User: The target is a DUF3846 domain-containing protein.

Target sequence: MRSLSKQPGEGWKVTEIQNELEPLQRAVGGHLESVSLWADACVLCNEEGRIKGMPYNTTICGVSFVGPILIVGTAGEDFSDLTEQQEHALRAMGVVV

Starting minibinder: RRLRVDDDVLEALRRARLREDGDHRYRVIIYTDDDGDEWLIVAMIDDDDNATLYVRHIRPADPDEPPPFGMQTHRVRLAR

Advisor: All structures and binding effects here are computed predictions that would take experiments to confirm.

User: The binder's loop residue Met71 touches the target's Trp38 and Met93 and shares a backbone hydrogen bond with its Leu37. What is the expected outcome of Met71Leu?

Advisor: Probably weaker binding than the starting design, so Met71 stays. The mutant has no reliably predicted binding position. Leucine is also hydrophobic, but its shorter, branched side chain may fit this surface less well than flexible methionine.

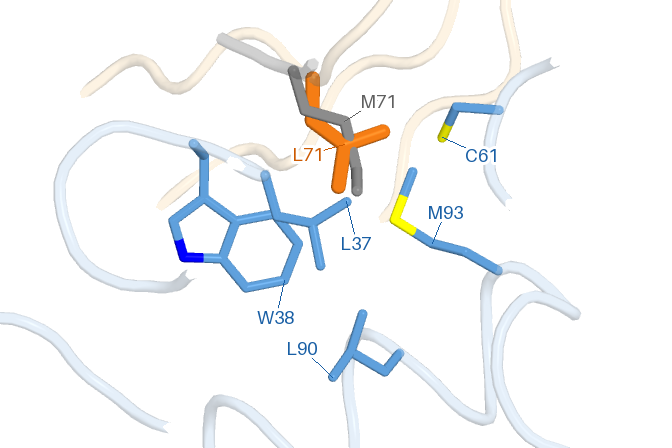
Met71Leu, with the old side chain gray, the new one orange, and target residues Leu37, Trp38, Cys61, Leu90 and Met93 blue. Only one of the repeated predictions is pictured each time, with dashes for its possible hydrogen bonds; the text follows the consensus of the predictions, so the two can differ.

User: Asp46, on the binder's third strand, only grazes the target's Gln85. Would Asp46Glu be preferred over the starting design?

Advisor: No, the starting design is predicted to bind far better. The mutant cannot be placed on the target with confidence, and aspartate's slight contact does not explain why one extra methylene costs so much.

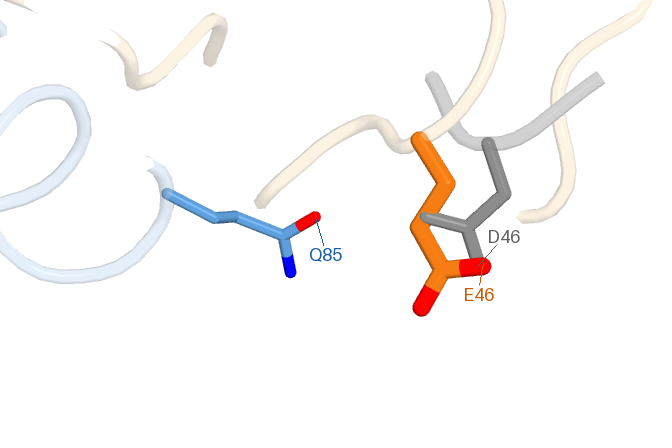
Asp46Glu laid onto the earlier design's pose, near target Gln85.

User: Met44, on the same strand, rests against the target's helical residues Gln85, His88 and Ala89. Is Met44Tyr likely to hurt the interaction?

Advisor: No, it is predicted to help, and this becomes the best design so far. Tyrosine keeps those contacts and adds hydrogen bonds to the target's His88 side chain and the backbone of His88 and Ala89. These probably outweigh the contact lost between binder Tyr26 and target Ala92.

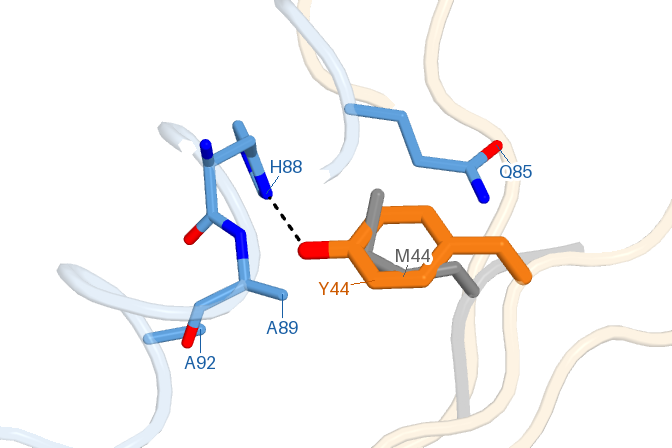
Met44Tyr with target Gln85, His88, Ala89 and Ala92.

User: Pro66, in a binder loop, has no lasting contact with the target. Is Pro66Arg a stronger or weaker binder than the best design so far?

Advisor: A much weaker one in the predictions, with no dependable placement, so proline stays. Contacts do not account for this. Proline restricts the backbone and might help position the binder's nearby Phe69, which sits in a hydrophobic patch on the target.

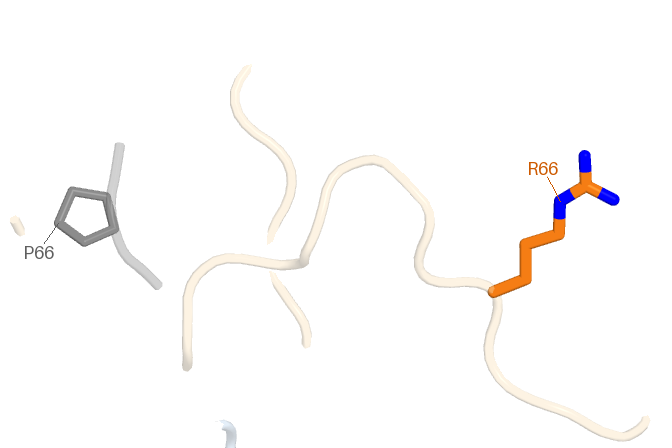
Pro66Arg laid onto the earlier design's pose, with no target residue close enough to draw.

User: The binder's Tyr44 lies against target Gln85, His88 and Ala89, hydrogen bonding to the latter two. Does Tyr44Glu make a better binder?

Advisor: No, it is predicted to make a far worse one, with an uncertain binding position. Glutamate probably covers the helix poorly, and when charged it cannot donate a hydrogen bond as tyrosine's hydroxyl does.

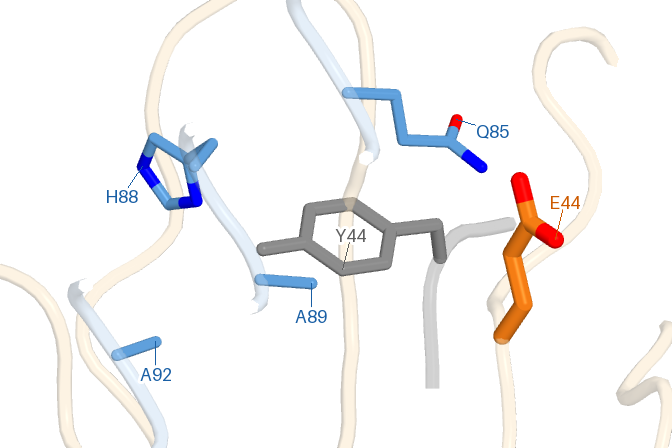
Tyr44Glu overlaid on the earlier pose, with target Gln85, His88, Ala89 and Ala92.

User: Would Tyr44Phe, at that same helix contact, hurt how the binder sticks?

Advisor: Yes, it is predicted to hurt. Phenylalanine still touches target Gln85, His88 and Ala89, but the hydrogen bonds vanish, and binder Tyr26 loses its contact with target His88. Since the change removes only the hydroxyl, that group appears to supply part of tyrosine's advantage.

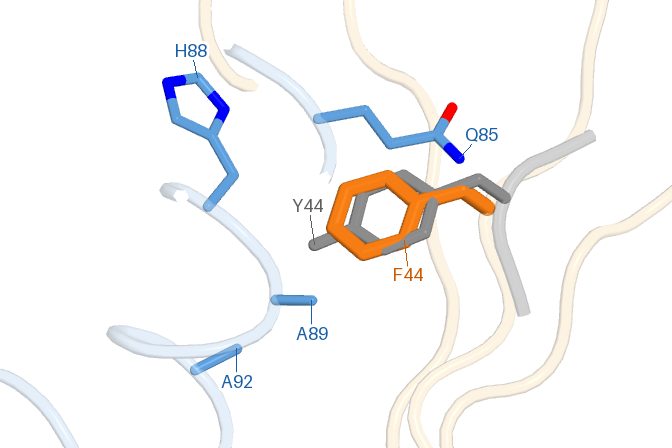
Tyr44Phe with target Gln85, His88, Ala89 and Ala92.

User: In the best design so far, Met71 keeps its backbone bond to target Leu37 and nestles among the target's Leu37, Trp38, Cys61, Met93 and Val95. What is the expected outcome of Met71Phe?

Advisor: Probably greatly diminished binding, and no clear bound arrangement emerges. Taken with the leucine mutant, this suggests that the site needs a slender, flexible chain and that hydrophobicity alone is not enough.

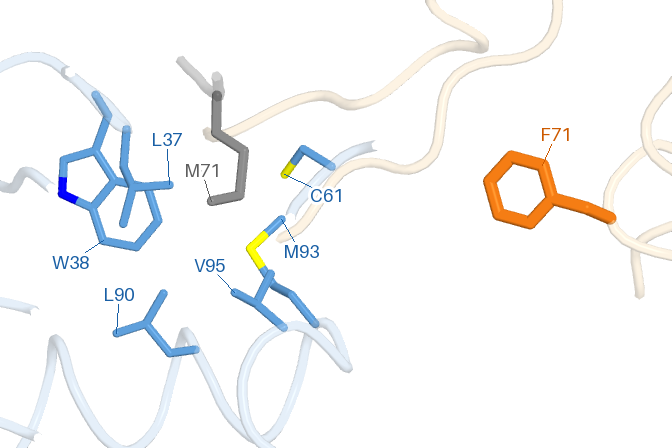
Met71Phe overlaid on the earlier pose, with target Leu37, Trp38, Cys61, Leu90, Met93 and Val95.

User: Tyr54, on the binder's fourth strand, touches the target's Trp38, Ala89 and Met93 and hydrogen bonds to its Gln85. Would Tyr54Met be preferred?

Advisor: No, the best design so far is expected to bind better. Methionine keeps the nonpolar contacts but loses the bond to target Gln85. That loss, perhaps along with the loss of the flat ring, is the likely cause.

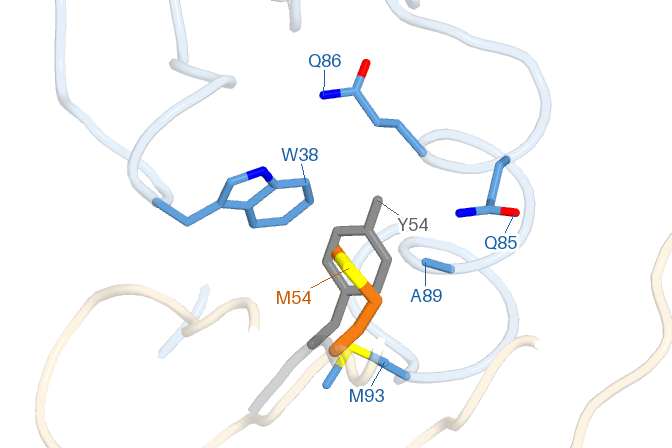
Tyr54Met with target Trp38, Gln85, Gln86, Ala89 and Met93.

User: Back at binder Tyr44, against target Gln85, His88 and Ala89, is Tyr44Leu likely to hurt the interaction?

Advisor: Yes, the predicted loss is large, and the mutant's placement is unreliable. Leucine has neither the reach nor the hydroxyl of tyrosine, and both probably matter here. Tyr44 stays.

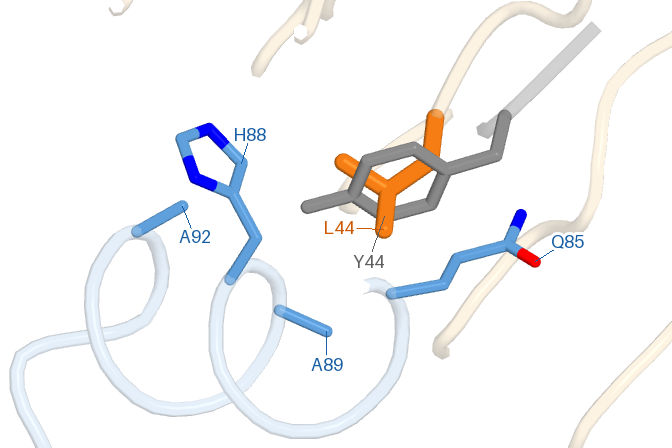
Tyr44Leu with target Gln85, His88, Ala89 and Ala92.

User: Asp21, on the binder's first strand, hydrogen bonds to target His88. Is Asp21Asn a stronger binder or a weaker one?

Advisor: A weaker one, as modelled. Asparagine still hydrogen bonds to that histidine and also leans against it, so the contacts do not explain the drop. Aspartate's negative charge may make it the better partner, especially if the histidine is partly protonated.

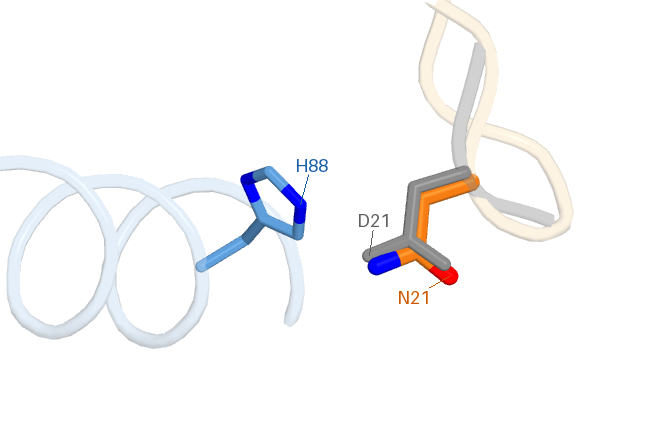
Asp21Asn with target His88.

User: Tyr26, on the binder's second strand, rests against target His88. Does Tyr26Thr make a better binder?

Advisor: No, a far worse one is predicted, with no well-defined position on the target. Threonine is probably too short to reach the histidine, and removing the ring may also take support from neighboring binder side chains.

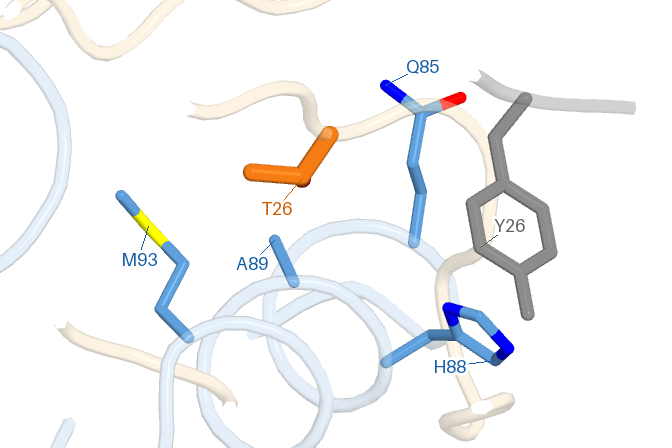
Tyr26Thr overlaid on the earlier pose, with target Gln85, His88, Ala89 and Met93.

User: Val55, on the binder's fourth strand, only brushes target Met93. Would Val55Met hurt how the binder sticks?

Advisor: No real effect is predicted, so valine is kept. Methionine makes the same glancing contact. Side chains alternate sides along a strand, so this one likely points away from the interface that its two neighbors face.

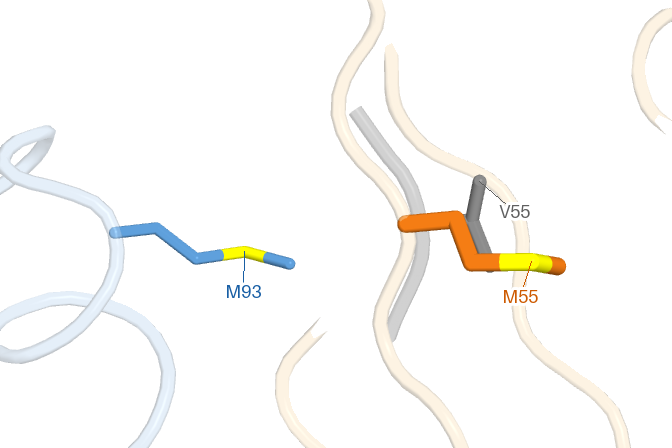
Val55Met with target Met93.

User: Next along that strand, Arg56 hydrogen bonds to the backbone of target Met93. What is the expected outcome of Arg56Tyr?

Advisor: Probably much weaker binding, and the modelled complex is too uncertain to show new contacts. A rigid ring likely cannot reach the backbone carbonyl the way arginine's long, flexible chain does.

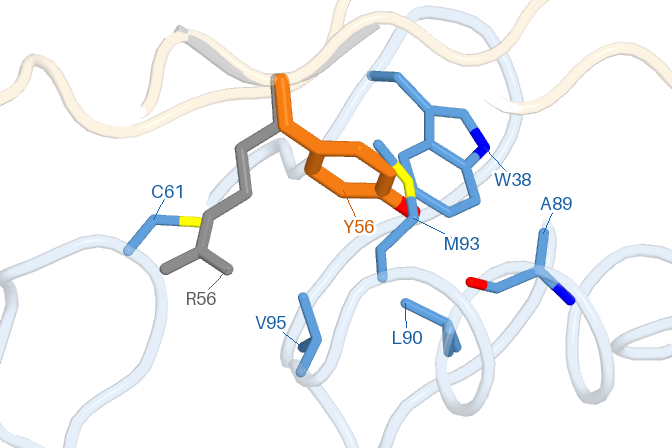
Arg56Tyr overlaid on the earlier pose, with target residues including Trp38, Cys61, Met93 and Val95.

User: His24, on the binder's second strand, touches target Glu84, Gln85 and His88. Would His24Phe be preferred over the best design so far?

Advisor: Yes, it is predicted to bind better, and it is carried forward alongside Tyr44. Phenylalanine meets the same residues, so the gain may come from a larger, less polar ring that fits the helix more snugly and sheds water more easily.

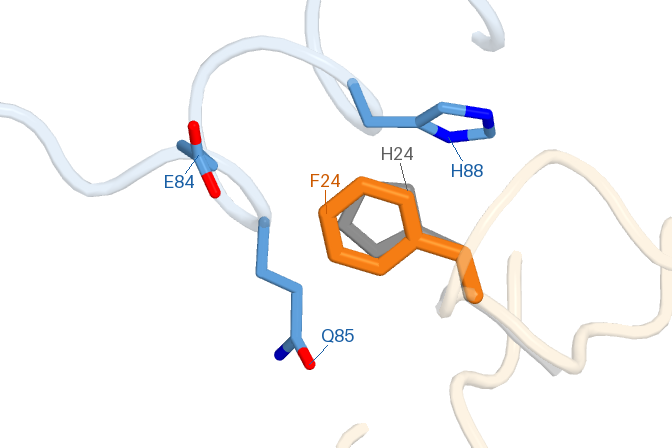
His24Phe with target Glu84, Gln85 and His88.

User: Binder Arg56 now touches target Cys61 as well as bonding to the backbone of target Met93. Is Arg56His likely to hurt the interaction?

Advisor: Yes, it is expected to hurt badly, leaving no trustworthy bound arrangement. Histidine is shorter and mostly neutral. As with tyrosine, the likely problem is losing arginine's reach and charged, hydrogen-donating tip, so Arg56 stays.

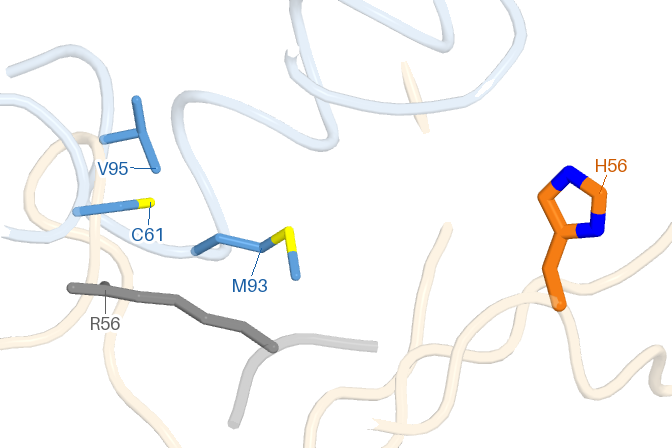
Arg56His overlaid on the earlier pose, with target Cys61, Met93 and Val95.

User: Gly70, in a binder loop, makes only faint contact with target Ser36, Leu37 and Cys61. Is Gly70Arg a stronger binder or a weaker one?

Advisor: A stronger one by prediction, and the change is kept. Arginine hydrogen bonds to the target's Ser36 and lies against both that residue and its Trp38. It probably helps by engaging an edge of the target's strand that glycine leaves largely unused.

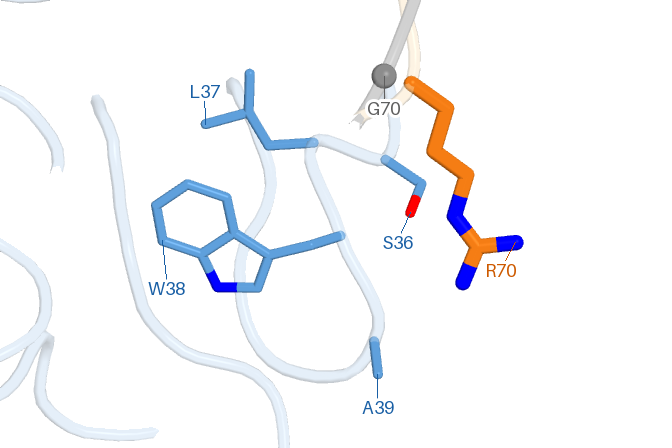
Gly70Arg with target Ser36, Leu37, Trp38 and Ala39.

User: Which design is best overall?

Advisor: The one combining Met44Tyr, His24Phe and Gly70Arg. It is predicted to bind far better than the starting design, and its interface is modelled with confidence.

Its sequence is: RRLRVDDDVLEALRRARLREDGDFRYRVIIYTDDDGDEWLIVAYIDDDDNATLYVRHIRPADPDEPPPFRMQTHRVRLAR

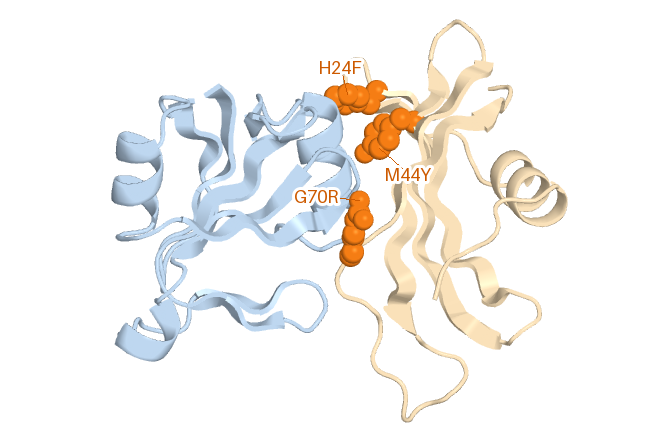
The whole final complex, with the target pale blue, the binder pale orange, and the binder's changed side chains Phe24, Tyr44 and Arg70 as orange spheres.

User: What does this target want from a binder?

Advisor: Along the target's helix from Glu84 to Met93, the predictions favor aromatic rings with well-placed hydrogen bonds. Binder positions 44 and 54 do best with tyrosine, the first bonding to target His88 and the Ala89 backbone, the second to target Gln85. The binder's Phe24, Tyr26 and negatively charged Asp21 also gather around that histidine. Its Leu40 and Val42 add nonpolar contacts with target Met93 and Ala92, though no mutant tests them.

Around the target's strand from Val35 to Trp38, the predictions favor arginine at binder position 70 and flexible methionine at 71, with its backbone bonded to target Leu37. Binder Phe69 covers a hydrophobic patch including target Val35, Leu37, Ile60, Val63 and Phe65, and binder Thr73 meets target Trp38, but both are untested. Binder position 56 prefers arginine, which reaches the backbone of target Met93.

On the binder, the predictions argue against leucine or phenylalanine at 71, tyrosine or histidine at 56, replacing the tyrosines at 26, 44 and 54, and neutralizing Asp21. They also favor keeping Asp46 and Pro66, because a residue with little target contact is not necessarily free to change.